The surface in question lies where several loops meet the neighboring helices of a MIP18 family-like domain-containing protein from Thermogemmatispora. The binder is a nanobody with three variable loops, CDR1 to CDR3, and its residues are numbered sequentially rather than by an antibody scheme. All structures and binding outcomes here are computed predictions, with no laboratory measurement behind them.

Target sequence: MMTSTERLMQALAEVQDPELSISIVDMGLVQRLQEQEGQVTVELTLTSTGCPCADWIREDIEQRLLAEPGVREVKVVFSWERPWTPQRLTLRGRHALRQLGYALES

Starting nanobody: QVQLAESGGGLVQPGGSLRLSCSASGGSLPIPYMGWYRQAPGKQRELVASIINGGKVRTNYADSVKGRFTISRDNVEKRVYLEMNNLKPEDTAVYYCNAHPLLDEYWGQGTQVTVSS

Modelled complex:
């Protein structure tokens, strides 16, 4: 049986980066996921500080997580204290970027 | 590697219209995001409008231009347009085309839009 956090992380993995249509989890954007009594907090690091897609990502996360049983409220927080780097990509994320034509070191 | 070229700027009277165009060339990567920013003298560069076609088409507009400006895209030609109607003096700025802010970020050289009597 999956924990609440594991279930919510699987739900987050369905949310796609609007630019590349690659899971935000596979892109390494999710820093932190917390749930307490139906309140979910998601902390994200985006690839740049001026990302014009931030509002779309917030909306998509909110919509997806609010559809999960027991979720009453979703708070999305953006952080740039630790900049995103390609080392944050999962193996699936690296594969997806290569299929789009990005040159990544293996 | 990607090069962006803007066109369509110029001098127009208040209430007038202009259509900006930006073409992307070079590179082999998809360009799902394209947008327009502007910068007036002495001010910070600000988002005007953006469009993503990564599956579903999404658009975003600055509050100051909603209802007056329309962004659109021709994916076959890798071109984005900004239709600007009911132009006001405060729209005077250099308008920059922008593509893909994720791993790489590309900017055009800018096109001047001047709205004056």
């Amino acid at each position: 049986m999956m924990t609440s956090t594991e279930r919510l992380m699987q739900a987050l993995a369905e949310v796609q980066d609007p630019e590349l249509s690659i899971s935000i989890v596979d892109m390494g954007l999710v820093q932190r996921l917390q749930e307490q009594e139906g309140q979910v907090t998601v902390e994200l690091t985006l690839t740049s500080t001026g990302c014009p897609c931030a509002d779309w990502i917030r909306e998509d996360i909110e919509q997806r997580l609010l559809a999960e049983p027991g979720v009453r409220e979703v708070k999305v927080v953006f952080s740039w204290e630790r900049p995103w780097t390609p080392q944050r990509l999962t193996l699936r994320g690296r594969h997806a970027l290569r299929q789009l034509g990005y040159a990544l070191e293996s | 590697q990607v090069q962006l070229a803007e066109s369509g700027g110029g001098l127009v009277q208040p209430g007038g219209s202009l259509r900006l165009s930006c073409s992307a060339s070079g590179g082999s990567l998809p360009i799902p995001y394209m947008g327009w920013y502007r910068q007036a003298p002495g001010k910070q560069r600000e988002l005007v409008a953006s469009i993503i076609n990564g599956g579903k088409v999404r658009t975003n507009y600055a509050d100051s231009v909603k209802g007056r400006f329309t962004i659109s895209r021709d994916n076959v030609e890798k071109r984005v347009y900004l239709e600007m109607n009911n132009l006001k003096p405060e729209d005077t700025a250099v308008y920059y085309c922008n593509a893909h802010p994720l791993l790489d970020e590309y900017w055009g050289q800018g096109t001047q839009v001047t709205v004056s009597s």

Each round mutates the template, meaning the best design so far. The first template is the starting nanobody, whose position on the target is uncertain, so its contacts cannot be assigned.

## Round 1: CDR1 and CDR2

What happens when Y33R/I52W/T59W adds a positive charge to CDR1 and two large rings to CDR2?

The mutant is predicted to bind more weakly. Its placement is also uncertain, and none of the three mutations can be singled out as the cause.

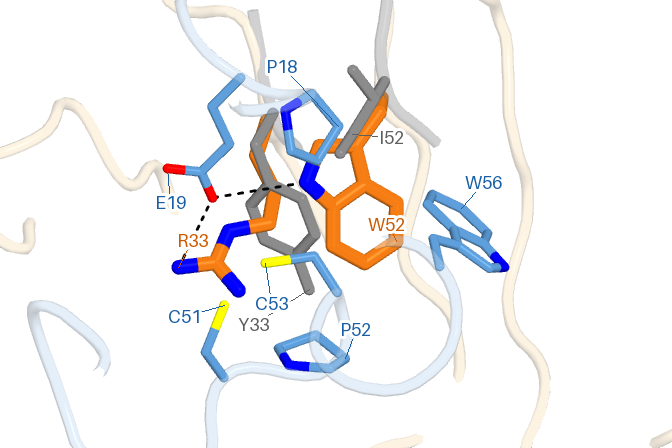
Y33R and I52W with target residues including Glu19, Pro52 and Trp56, with old side chains gray, new ones orange and target residues blue. Dashes in these pictures mark polar contacts in a single prediction; only those that persist from model to model count as bonds in the text.

## Round 2: position 29

How does the nanobody fare when L29W replaces a CDR1 leucine with a bulkier aromatic residue?

The mutation is computed to be unfavorable. No dependable binding geometry emerges to show why.

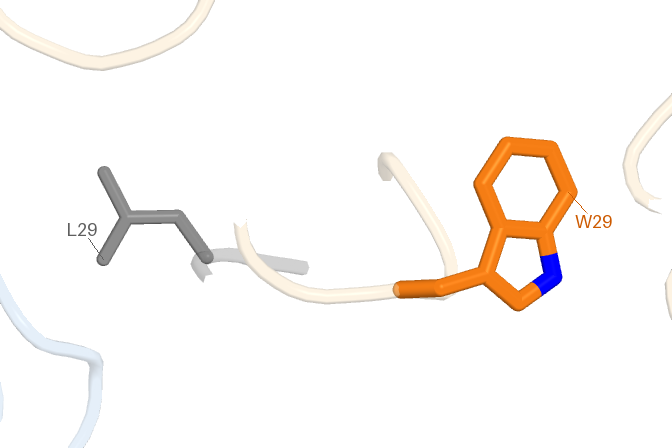
L29W, with the old binder laid onto the new pose and no target residue near enough to draw.

## Round 3: position 58

What follows from R58Y, which exchanges a long, positive CDR2 side chain for a neutral ring?

This is expected to reduce affinity. The lost charge may matter, though the complex is too uncertain to identify a partner for it.

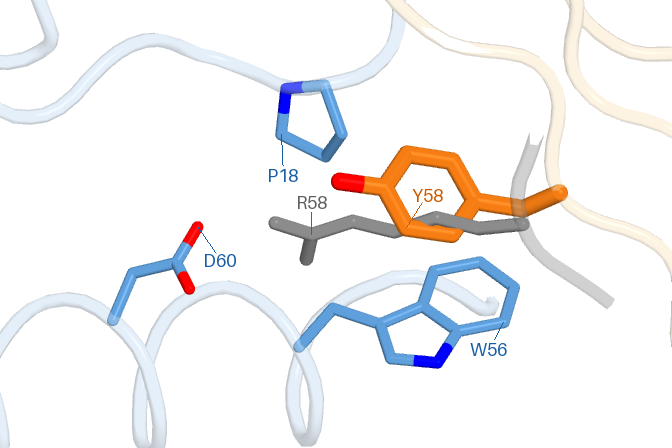
R58Y with the target's Pro18, Trp56 and Asp60.

## Round 4: position 103

Does it matter if L103M turns a branched CDR3 side chain into a more flexible one of similar size?

Predicted binding is about the same, and the template keeps its leucine. Both residues are nonpolar, which may account for the tolerance, but the placement remains unresolved.

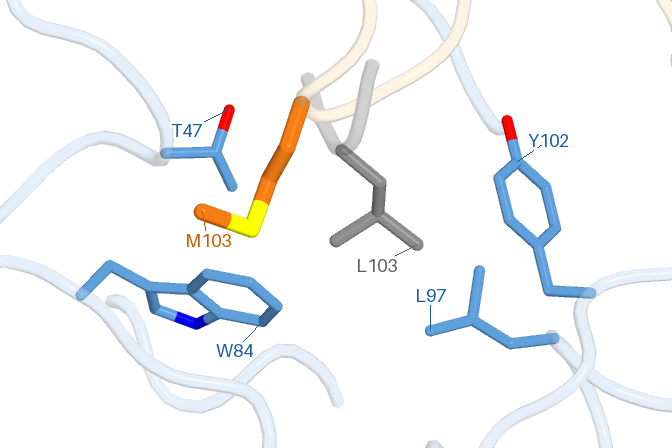
L103M with the target's Thr47, Trp84, Leu97 and Tyr102.

## Round 5: all three loops

What is the effect of L29F/R58G/L103I, which adds a ring to CDR1, removes a CDR2 side chain and shifts a branch point in CDR3?

The combination is predicted to diminish binding, with no reliable contacts to explain it. Positions 29 and 58 have each fared poorly when changed alone, so little can be concluded about Ile103.

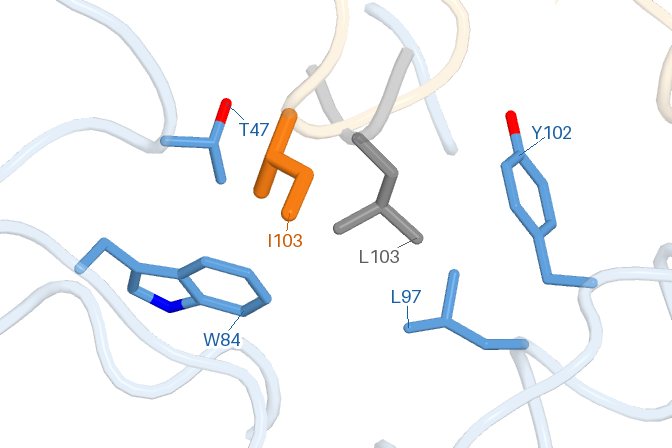
L103I with the target's Thr47, Trp84, Leu97 and Tyr102.

## Round 6: position 50

S50T adds one methyl group at the start of CDR2 and keeps the hydroxyl. What does that do?

Even this modest change is computed to be unfavorable. With the nanobody still unplaced, the reason is unclear.

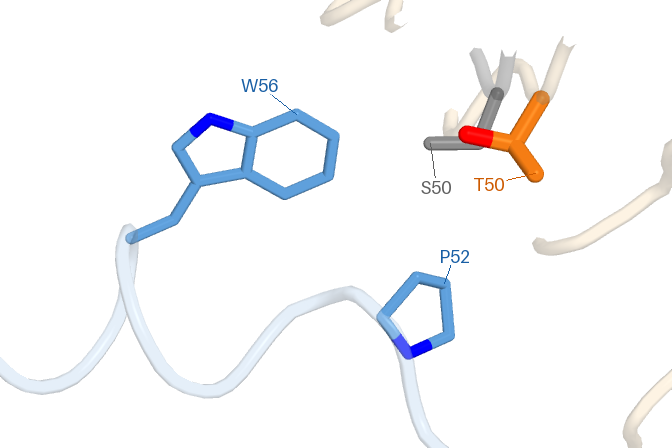
S50T with the target's Pro52 and Trp56.

## Round 7: CDR2 and CDR3

T59L/H100M/L102N makes one position in each of these loops more hydrophobic and turns a CDR3 leucine polar. How does the exchange work out?

The resulting nanobody is predicted to bind more weakly. Its contacts are undefined, and the three effects cannot be separated.

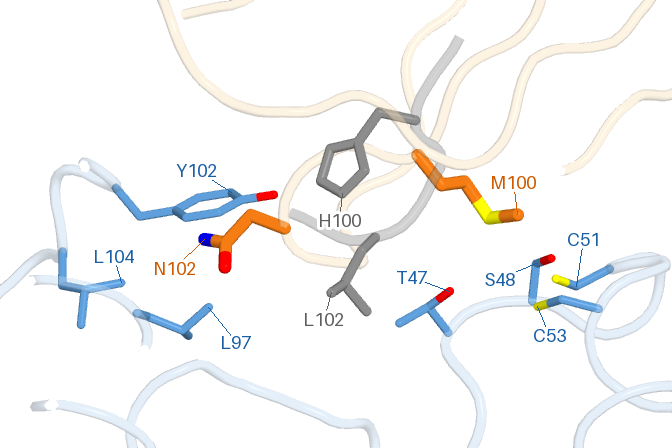
H100M and L102N with target residues including Thr47, Cys53, Leu97 and Tyr102.

## Round 8: position 33

What comes of Y33W, which keeps this CDR1 residue aromatic but enlarges it and removes its hydroxyl?

Tryptophan is expected to reduce affinity. Either difference from tyrosine could be responsible, and the model is too unsettled to tell.

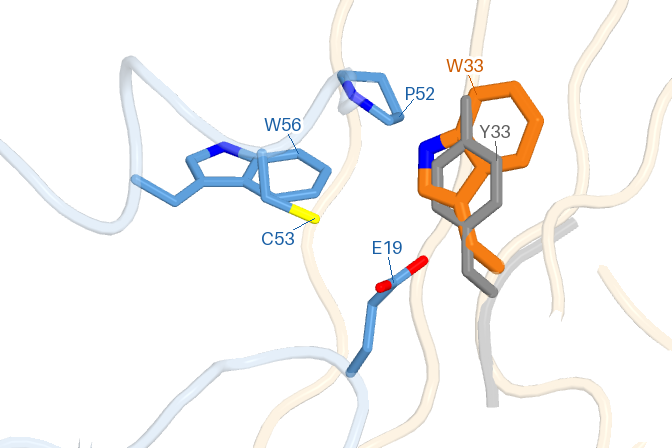
Y33W with the target's Glu19, Pro52, Cys53 and Trp56.

## Round 9: position 58

How does a short polar side chain compare with CDR2's arginine in R58S?

Serine is predicted to diminish binding, again without a trustworthy complex. Since tyrosine also fares poorly here, as does the combination containing glycine, arginine's charge and reach probably matter.

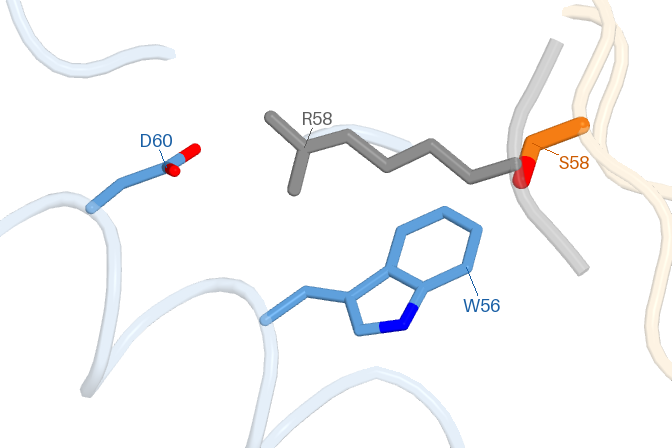
R58S with the target's Trp56 and Asp60.

## Round 10: position 102

L102F puts an aromatic ring in place of a CDR3 leucine whose partners are unknown. What is the result?

The mutant is predicted to bind more tightly and becomes the template. A defined interface now appears. Phe102 nestles against the target's Leu20, Met27, Thr47, Trp84, Leu97 and Tyr102, while its backbone hydrogen-bonds to the target's Glu19. The broad ring probably fills this largely hydrophobic pocket better than leucine and anchors the loop.

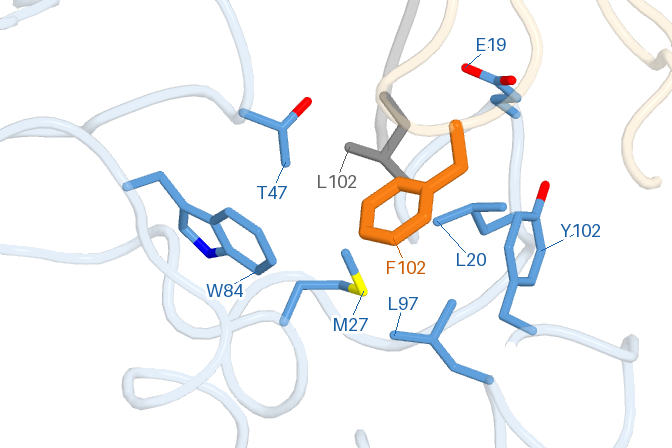
L102F with target residues including Leu20, Met27, Trp84, Leu97 and Tyr102.

## Round 11: position 101

In CDR3, Pro101 only grazes the target's Glu19 and Tyr102. What does P101L do?

It is predicted to boost binding and is carried forward. Leu101 rests against the target's Tyr102, and the nanobody's His100 gains a hydrogen bond to Glu19. Leucine's longer reach may help, as may freeing the backbone from proline's ring.

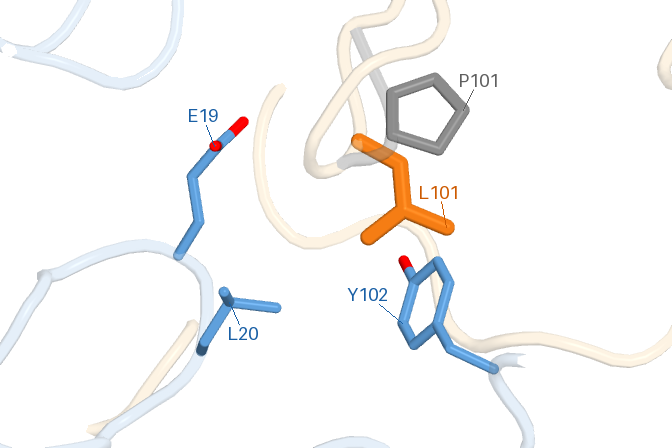
P101L with the target's Glu19, Leu20 and Tyr102.

## Round 12: position 29

CDR1's Leu29 now lies against the target's Gly101 and Tyr102. What happens when L29S makes it small and polar?

The change is computed to be favorable and joins the template. Ser29 has no persistent contact with the target, so the contacts do not explain the gain. Together with the earlier tryptophan result, it suggests that this position may prefer less bulk.

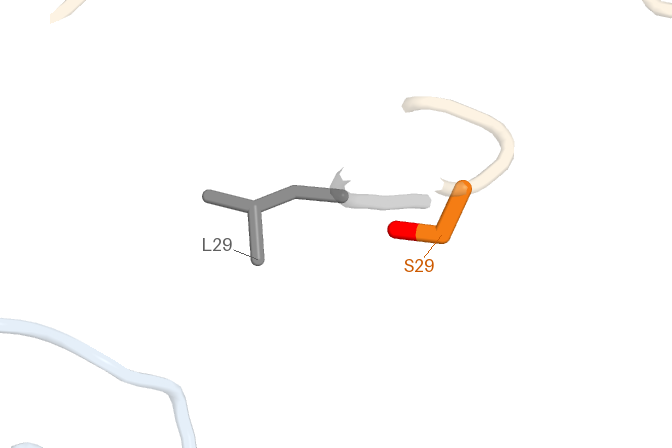
L29S, with the old binder laid onto the new pose and no target residue within drawing range.

## Round 13: position 32

Pro32 of CDR1 sits against the target's Glu19. How does P32N, with its hydrogen-bonding amide, compare?

It is expected to reduce affinity, so the template stands. Asn32 still touches Glu19 and hydrogen-bonds to the backbone of the target's Pro18 and Glu19, while the nanobody's Ser29 bonds to the backbone of the target's Leu100. However, the nanobody's Arg58 loses its salt bridge to the target's Glu59, which may outweigh these additions.

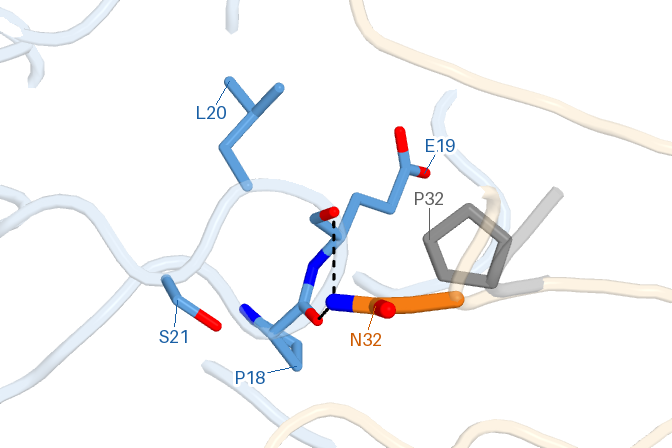
P32N with the target's Pro18, Glu19, Leu20 and Ser21.

## Round 14: position 55

Gly55 in CDR2 makes no lasting contact with the target. What does G55W bring?

The mutant is predicted to bind more weakly and is set aside. Trp55 merely brushes the target's Gln16, Ser21 and Asp60. These polar residues offer a large ring little to bury against, and the loop may need glycine's flexibility.

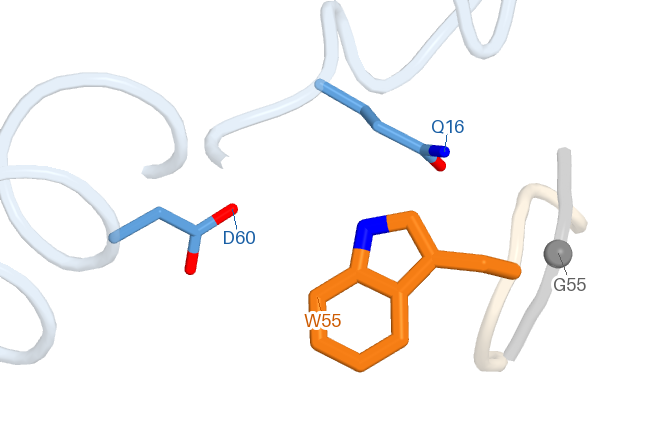
G55W with the target's Gln16 and Asp60.

## Round 15: CDR1 and CDR2

The nanobody's Pro32 contacts the target's Glu19, Ser50 just reaches Trp56, and Ile52 lies against Pro18, Glu19 and Trp56. What is the joint effect of P32N/S50E/I52V?

The trio is expected to enhance affinity and becomes the template. Asn32 touches Glu19 and hydrogen-bonds to its backbone, Glu50 lies against Trp56, and Val52 keeps isoleucine's partners. The nanobody's Ser29 and Pro30 engage the target's Leu100, and Ser29 also meets the target's Tyr102. In exchange, the nanobody's His100 loses Glu19, and Phe102 loses Thr47.

Because P32N alone is computed to be unfavorable, one or both CDR2 mutations must make the difference. They may let CDR1 make its new contacts while Arg58 keeps its bridge to the target's Glu59.

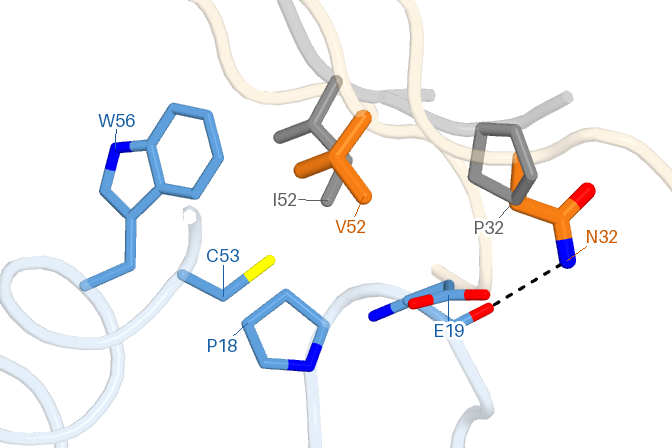
P32N and I52V with the target's Pro18, Glu19, Cys53 and Trp56.

## Round 16: position 100

CDR3's His100 rests on the target's Pro52. What follows when H100L makes it purely nonpolar?

The mutation is predicted to diminish binding and is not kept. The new leucine touches both Pro52 and Glu19 of the target, so added contact is not enough. A nonpolar side chain may suit the neighboring acidic group less well than histidine does.

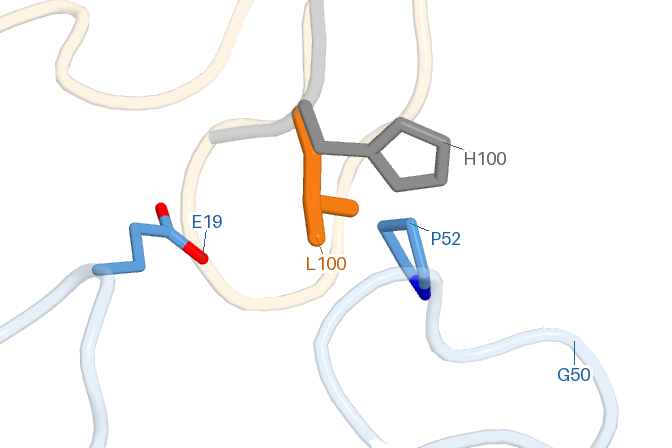
H100L with the target's Glu19, Gly50 and Pro52.

## What the predictions favor

The best design comes from round 15 and carries L29S/P32N/S50E/I52V/P101L/L102F. It is predicted to bind far more tightly than the starting nanobody, with a confidently modelled interface.

Final nanobody: QVQLAESGGGLVQPGGSLRLSCSASGGSSPINYMGWYRQAPGKQRELVAEIVNGGKVRTNYADSVKGRFTISRDNVEKRVYLEMNNLKPEDTAVYYCNAHLFLDEYWGQGTQVTVSS

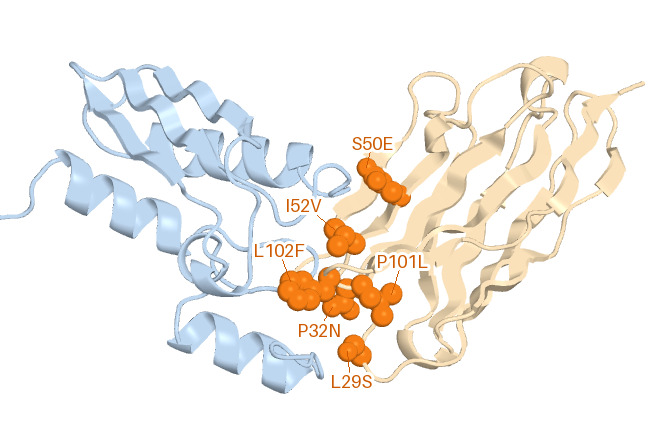
The final complex, with the target pale blue, the nanobody pale orange and side chains that differ from the start shown as orange spheres.

The predictions favor an aromatic anchor at nanobody position 102, in the pocket lined by the target's Leu20, Met27, Trp84, Leu97, Tyr102 and Leu104. Beside it, the nanobody's Leu103 covers the target's Thr47 and Trp84. Leucine is preferred to proline at position 101, although it is not among the final contacts.

The target's Trp56 is a second center, surrounded by the nanobody's Tyr33, Glu50, Val52, Arg58 and framework Asn60. Position 58 appears to need a long, positive side chain to form salt bridges with the target's Glu59 and Asp60.

The target's loop from Pro18 to Ser21 takes hydrogen bonds from Asn32 and from the backbones of the nanobody's Gly54, Gly55 and Phe102. Asn32 is favored only alongside the CDR2 changes. A small polar residue suits position 29, where serine bonds to the backbone of the target's Leu100.

The predictions argue against tryptophan at nanobody positions 29, 33 and 55, threonine at 50, leucine at 100, and giving up Arg58. The evidence from the early rounds, which lack a defined complex, says less about why. Overall, this target appears to want a large ring in its hydrophobic pocket, a positive charge at its acidic helix and compact residues along its loops.